# Side-chain replacements in a nanobody against a stress-response A/B barrel protein

The target was a stress-response A/B barrel domain-containing protein from Dikarya: MTVVHTVLLRFKEDAGADQVKMAIADLLDLKVKCVRADTKQPYMQVTSGGKDNSVEGLRVQQGFQYAFVMEFESTADRDYYAKSDPAHQAYVKTYMPIFEKVIVFDYSKMEF

The starting nanobody, numbered sequentially along its chain, was: QVQLQESGGGSVQPGGSLTLSCAASGYISSSGPSGWFRQAPGKENEGVAAISADGSGATYADSVKGRFTISRDNAKDTVYLRMNSLKPEDTAIYYCASLLRPRGTNEYTLYWGQGTQVTVSS

Here is the predicted structure of the unmutated complex.
């Protein structure tokens, strides 16, 4: 079952612009760095994302700046990404210090 | 008001051991990833270790692999760093950081502790 993993991210106001740019690039690069332990093959896609350009102003107090949409072929792959994948864990160790807030919202397509 | 508080720092001789604790207080609905970071005199901040939300995965800086172990006890809202075979190069202020979702909120916020000093004298 395809799992859609959506992340909204706000960086600290004092994060350097170059650090933010690297954090975004390295997050997108996880599509090639995240591999299954047994096959060493990529298992995750980054299918959408971008900087907020909404106009309603509903996000002002939360201040989220970026969305990233990832897709997994199964809940097992999503769970491995979230819990165990060493490339993802290395990313978190490196970039978590410049995060301010994160929302994660996961769903199966068209399941309500 | 959610807060993190480190404890367990102090002075030890080279080869000694310390265990740092990072306790979260306040009304917490969910815990996300956590990590330990350090800043030595004259050095930039370094990520030392990170642990997944449920504690099943951990990663370490190369300089501490095999000597340090990160763990967590989510029933106590506490993250640990066991430091063995300490070296003078490990002297630093150690900070914990956790992504936590307070009760009544929809997002994880990054919280930092105040820091605890570790000194390895030589």
């Amino acid at each position: 079952m395809t799992v859609v993993h959506t992340v909204l991210l706000r960086f600290k106001e004092d994060a350097g612009a170059d650090q933010v740019k690297m954090a975004i690039a390295d997050l997108l690069d996880l599509k090639v760095k995240c591999v299954r332990a047994d096959t060493k093959q990529p298992y995750m896609q980054v299918t959408s994302g971008g900087k907020d350009n909404s106009v309603e102003g509903l996000r002002v107090q939360q201040g989220f700046q970026y969305a990233f949409v990832m897709e997994f072929e199964s809940t097992a792959d999503r769970d491995y990404y979230a819990k165990s994948d060493p490339a993802h864990q290395a990313y978190v160790k490196t970039y978590m210090p410049i995060f301010e807030k994160v929302i994660v919202f996961d769903y199966s397509k068209m399941e309500f | 008001q959610v807060q993190l508080q480190e404890s367990g720092g102090g002075s030890v001789q080279p080869g000694g051991s310390l265990t740092l604790s990072c306790a979260a207080s306040g009304y917490i609905s969910s815990s996300g990833p956590s990590g330990w970071f350090r800043q030595a005199p004259g050095k930039e901040n370094e990520g030392v270790a990170a642990i997944s939300a449920d504690g099943s995965g951990a990663t370490y800086a190369d300089s501490v692999k095999g000597r340090f172990t990160i763990s967590r006890d989510n029933a106590k809202d506490t993250v640990y760093l066991r430091m063995n075979s300490l070296k003078p190069e490990d002297t630093a202020i150690y900070y914990c950081a956790s992504l936590l979702r307070p009760r009544g909120t929809n997002e994880y916020t990054l919280y930092w502790g105040q820091g605890t000093q570790v000194t390895v004298s030589s």

All structures and effects on binding here were computational predictions, and none was measured.

1. The first variant changed the binder's serine 56 to threonine and glutamate 107 to asparagine. Predicted affinity was far lower, so the starting design remained the running best. Ser56 had only grazed the target, whereas Glu107 in CDR3 had lain against target Phe64 and Ile103 and formed a salt bridge with Lys101. Losing that charge may have mattered, but the variant could not be placed reliably.

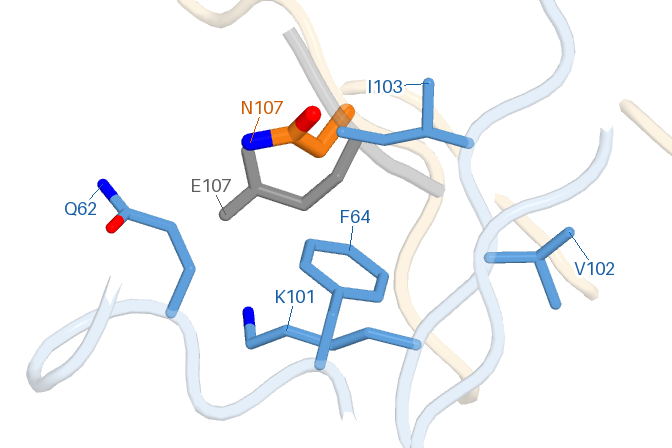
Glutamate 107 to asparagine, overlaid on the earlier pose, with the old side chain gray, the new one orange, and target residues including Phe64, Lys101 and Ile103 blue. Each close-up shows one of several predicted models, with close polar atoms joined by dashes; the description keeps to bonds found in a majority of the models.

2. Changing proline 33 to tyrosine and aspartate 54 to glutamate was expected to help, and this became the running best. Pro33 in CDR1 had scarcely reached target Val92 and Met96. Tyr33 rested against the target's helical His88, Gln89 and Val92 and hydrogen-bonded to the Ala82 backbone. Binder position 54 met target Lys83 both before and after, so the tyrosine's ring and hydroxyl seemed the likelier contributors, though neither replacement was tested alone.

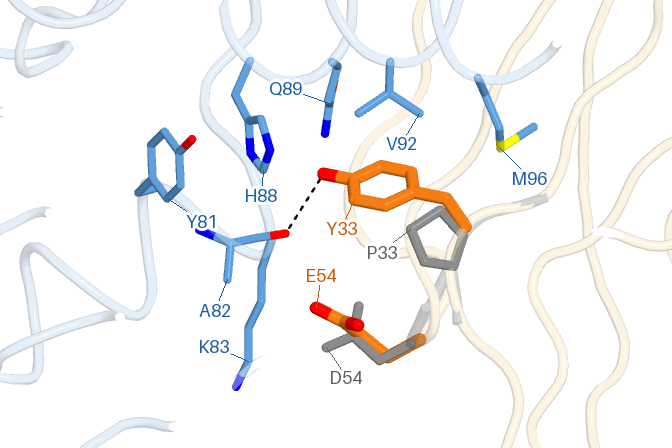
Proline 33 to tyrosine and aspartate 54 to glutamate, with target Ala82, Lys83, His88, Gln89 and Val92.

3. Next came tyrosine 33 to leucine with serine 34 to tyrosine, a variant predicted to bind far worse. No dependable binding arrangement emerged. Leucine lacked the hydroxyl to bond with target Ala82, and a ring may have been too bulky where Ser34 had brushed target Met96.

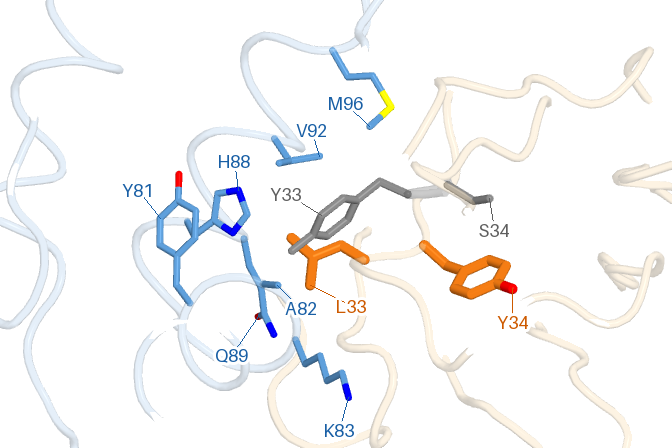
Tyrosine 33 to leucine and serine 34 to tyrosine, with target Ala82, Val92 and Met96.

4. In CDR3, alanine 97 to serine and threonine 109 to tyrosine lowered predicted affinity sharply. Ala97 had made slight contact with target Met96, and Thr109 had hydrogen-bonded to target Lys101. Tyrosine's more distant hydroxyl may have been unable to keep that bond, but the modelled complex was too uncertain to tell.

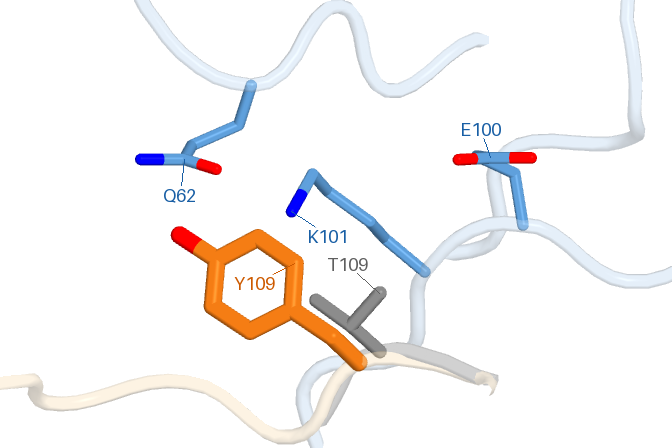
Threonine 109 to tyrosine, overlaid on the earlier pose, with target Gln62, Glu100 and Lys101.

5. Glutamate 54 to tryptophan, together with alanine 97 to isoleucine, was expected to hurt greatly. Trp54 still lay against target Lys83 but offered no complementary charge. Ile97 pressed more closely on target Met96 than alanine had and also reached Pro97, while binder Thr109 lost its hydrogen bond to target Lys101. The added nonpolar contact apparently did not repay the polar losses.

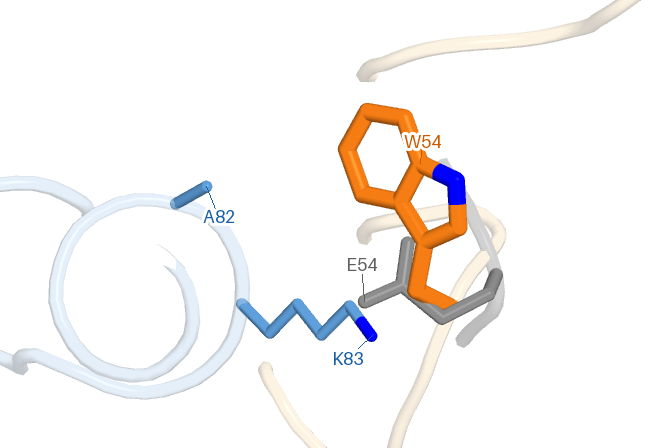
Glutamate 54 to tryptophan, with target Ala82 and Lys83.

6. With glycine 57 changed to serine and leucine 110 to methionine, predicted affinity was lower. Ser57 gained a hydrogen bond to the target's Ser84 backbone, and binder Glu54 a salt bridge to target Lys83. Met110 kept the backbone bond to target Glu100, but its packing shifted from Pro97 to Glu100, and binder Leu99 came away from target Met96. A poorer fit on this hydrophobic patch may have outweighed the polar gains.

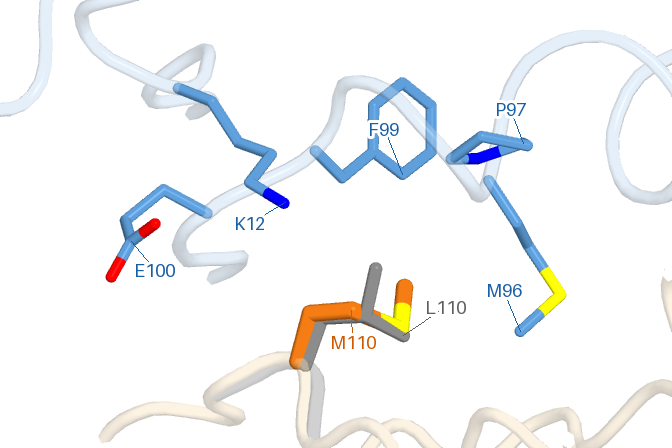
Leucine 110 to methionine, with target Met96, Pro97, Phe99 and Glu100.

7. A variant taking glycine 57 to leucine and alanine 58 to tyrosine was predicted to bind much worse. Gly57 had skimmed target Lys83 and Gln89, and the Ala58 backbone had hydrogen-bonded to that glutamine. Two large neighbours could have crowded this stretch of CDR2, although there was no trustworthy structure to check.

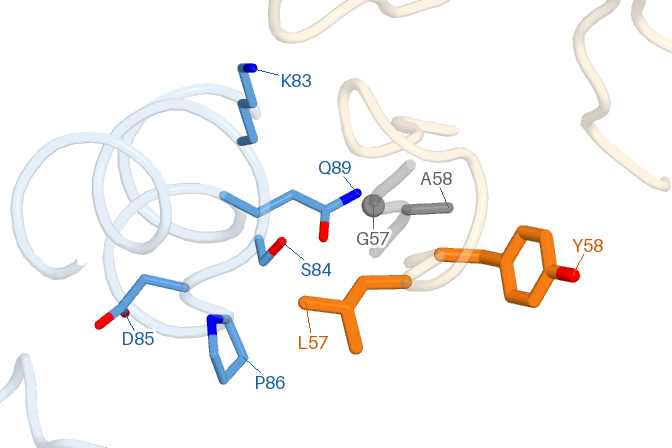
Glycine 57 to leucine and alanine 58 to tyrosine, with target Lys83, Ser84, Pro86 and Gln89.

8. Glycine 35 to tryptophan and leucine 110 to glutamine gave far lower predicted affinity. The binder's placement became uncertain. Leu110 had nestled against target Met96, Pro97 and Phe99, a nonpolar surface probably ill suited to an amide. Tryptophan may also have lacked room where Gly35 had lightly met target Met96.

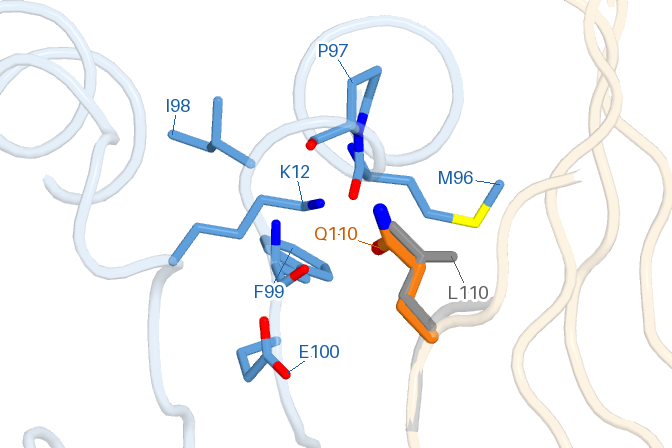
Leucine 110 to glutamine, overlaid on the earlier pose, with target Met96, Pro97 and Phe99.

9. The pairing of alanine 58 to threonine with tyrosine 108 to tryptophan was expected to hurt. Trp108 kept the backbone hydrogen bond to target Val102 and added packing there. However, Thr58 lost the backbone bond to target Gln89, and binder Glu107 no longer rested on target Phe64. Those losses plausibly cost more than the larger ring supplied.

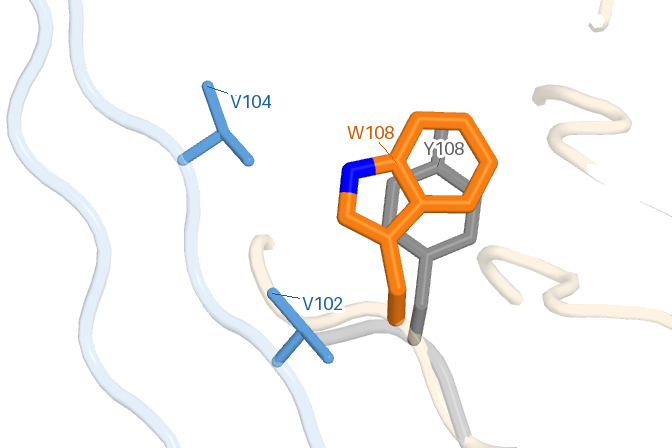
Tyrosine 108 to tryptophan, with target Val102 and Val104.

10. When glycine 35 went to leucine and glycine 57 to aspartate, predicted affinity fell steeply. Gly35 had been marginally in touch with target Met96, and Gly57 with target Lys83 and Gln89. These faint contacts did not explain the drop, and the new complex was unreliable. Together with variant 8, the result hinted at limited space around binder position 35.

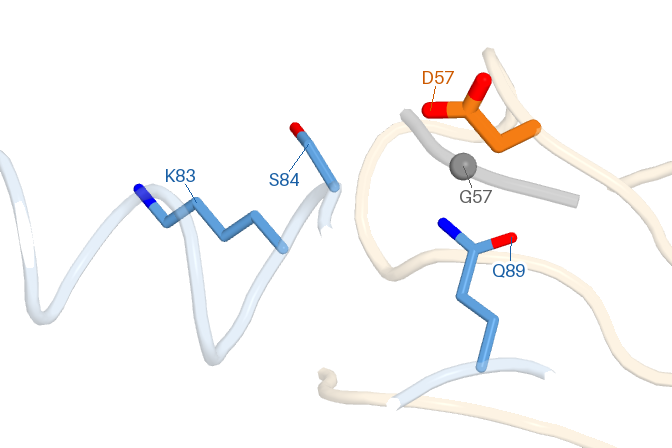
Glycine 57 to aspartate, with target Lys83, Ser84 and Gln89.

11. Glycine 57 to threonine was combined with tyrosine 108 to tryptophan, and the nanobody was predicted to bind far worse. It found no convincing position on the target. Trp108 had preserved the backbone bond to target Val102 in variant 9, so suspicion fell on the branched threonine near target Lys83 and Gln89, without proof.

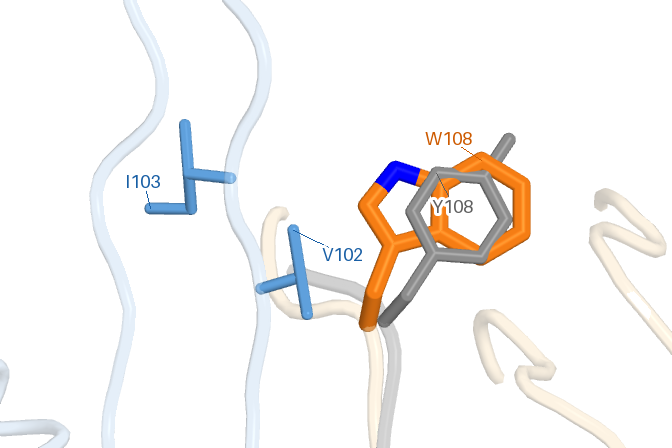
Tyrosine 108 to tryptophan, overlaid on the earlier pose, with target Val102 and Ile103.

12. Converting glutamate 54 to leucine and glutamate 107 to proline was expected to hurt badly. Leu54 retained only a trace of the contact with target Lys83. Pro107 still met target Phe64 and Ile103, but lost Gln62 and Lys101, including the salt bridge. As in variants 1 and 5, removing acidic side chains beside the target's lysines was a plausible cause, and proline may also have distorted the loop.

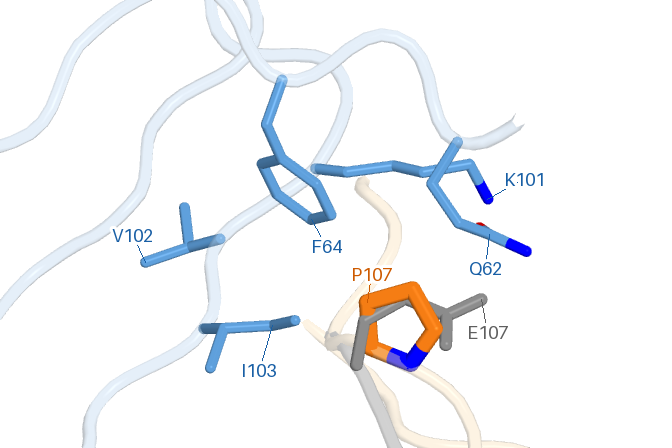
Glutamate 107 to proline, with target Gln62, Phe64, Lys101 and Ile103.

13. Serine 52 to alanine and tyrosine 108 to arginine left predicted affinity much lower. Ser52 had hydrogen-bonded to the target's Lys83 backbone, and Tyr108 had paired backbone to backbone with target Val102. Alanine removed a hydroxyl, while arginine brought positive charge toward the strand bearing target Lys101. Either could have contributed, but the new geometry was too doubtful to interpret.

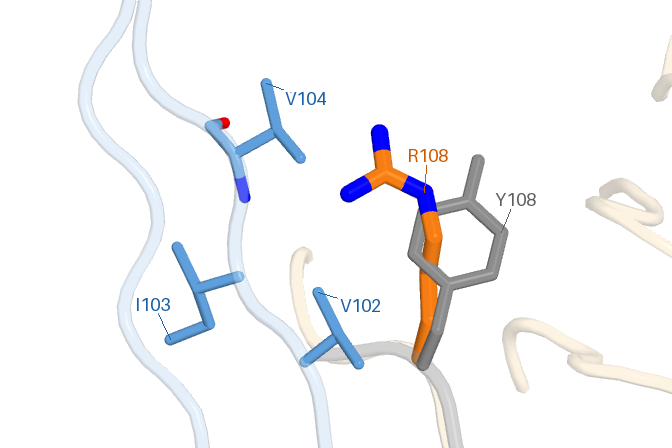
Tyrosine 108 to arginine, overlaid on the earlier pose, with target Val102, Ile103 and Val104.

14. With threonine 59 changed to isoleucine and asparagine 106 to aspartate, the nanobody was predicted to bind better and succeeded variant 2 as the running best. Ile59 kept threonine's contacts with target Gln89 and Lys93 and added Ala90, suggesting that a larger nonpolar side chain covered the helix better. Asp106, like asparagine, only brushed target Ile103, although an effect of its charge could not be excluded.

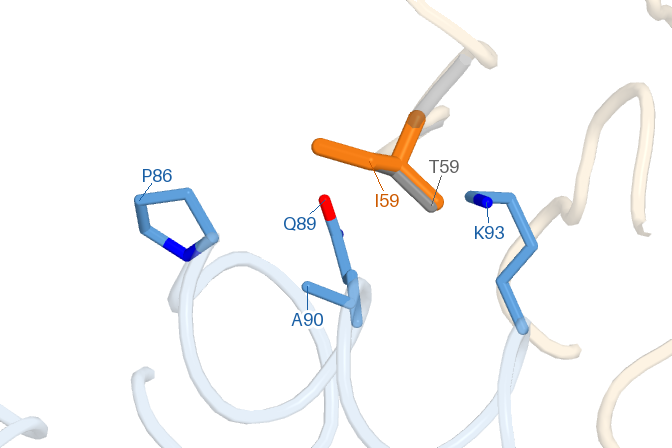
Threonine 59 to isoleucine, with target Pro86, Gln89, Ala90 and Lys93.

15. Tyrosine 33 to arginine and leucine 110 to phenylalanine were expected to hurt severely. The complex could not be modelled with confidence. Arginine removed the ring that had lain along target His88, Gln89 and Val92, and rigid phenylalanine may have fitted target Met96, Pro97 and Phe99 less well than leucine.

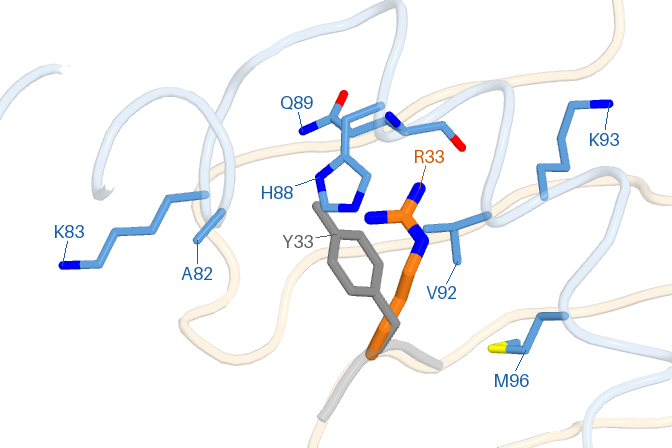
Tyrosine 33 to arginine, overlaid on the earlier pose, with target Ala82, His88, Gln89 and Val92.

16. Serine 52 to asparagine with glycine 57 to serine gave higher predicted affinity, and both entered the running best. Asn52 kept the hydrogen bond to the target's Lys83 backbone, while Ser57 bonded to target Gln89, which glycine had hardly reached. Binder Tyr33 also gained a bond to Gln89, and binder Ile59 and Glu107 gained packing against target Pro86 and Lys101, respectively. In exchange, Tyr33 left target His88, and binder Ser56 lost a bond to the Lys83 backbone. The richer bonding around Gln89 may explain the gain, but Ser57 had also appeared in variant 6, so its value probably depended on its companions.

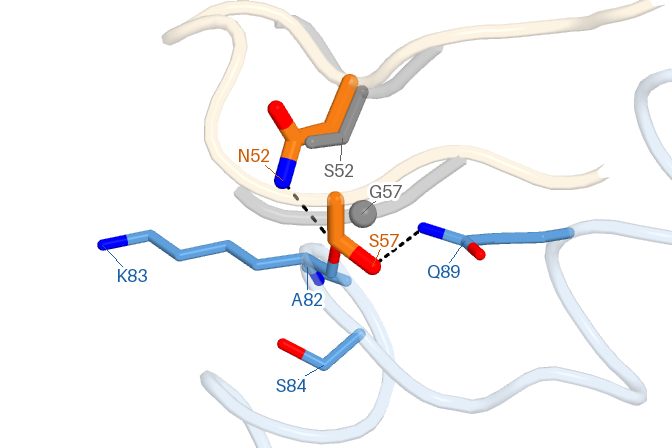
Serine 52 to asparagine and glycine 57 to serine, with target Lys83, Ser84 and Gln89.

Variant 16 was the overall best and was predicted to bind far better than the start, with a confidently modelled interface. It carried Tyr33, Asn52, Glu54, Ser57, Ile59 and Asp106: QVQLQESGGGSVQPGGSLTLSCAASGYISSSGYSGWFRQAPGKENEGVAAINAEGSSAIYADSVKGRFTISRDNAKDTVYLRMNSLKPEDTAIYYCASLLRPRGTDEYTLYWGQGTQVTVSS

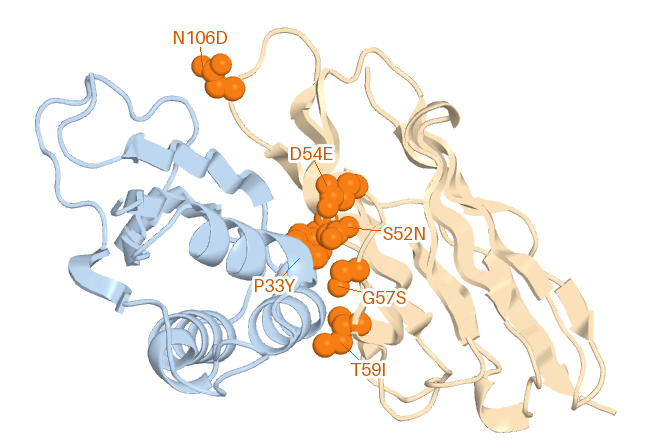
The whole final complex, with the target pale blue, the binder pale orange and side chains differing from the start as orange spheres.

Along the target's Ala82 to Lys93 stretch, the predictions favored a binder with tyrosine at 33 for both packing and hydrogen bonding, compact polar residues at 52 and 57, and nonpolar isoleucine at 59. Around target Met96 and Pro97, they favored a hydrophobic cover of binder Phe37, Leu99, Leu110 and Trp112. The target's Glu100 to Val102 strand paired with the binder backbone at 108 and 110. Its Lys101 was suited by binder Glu107 and Thr109, and target Lys83 by an acidic residue at binder position 54.

The predictions disfavored variants that removed those acids, replaced Tyr33 or Leu110, enlarged position 34, 35, 58, 97 or 109, or put something bigger than serine at 57. Because every replacement came with a partner, these preferences for individual positions remained inferences.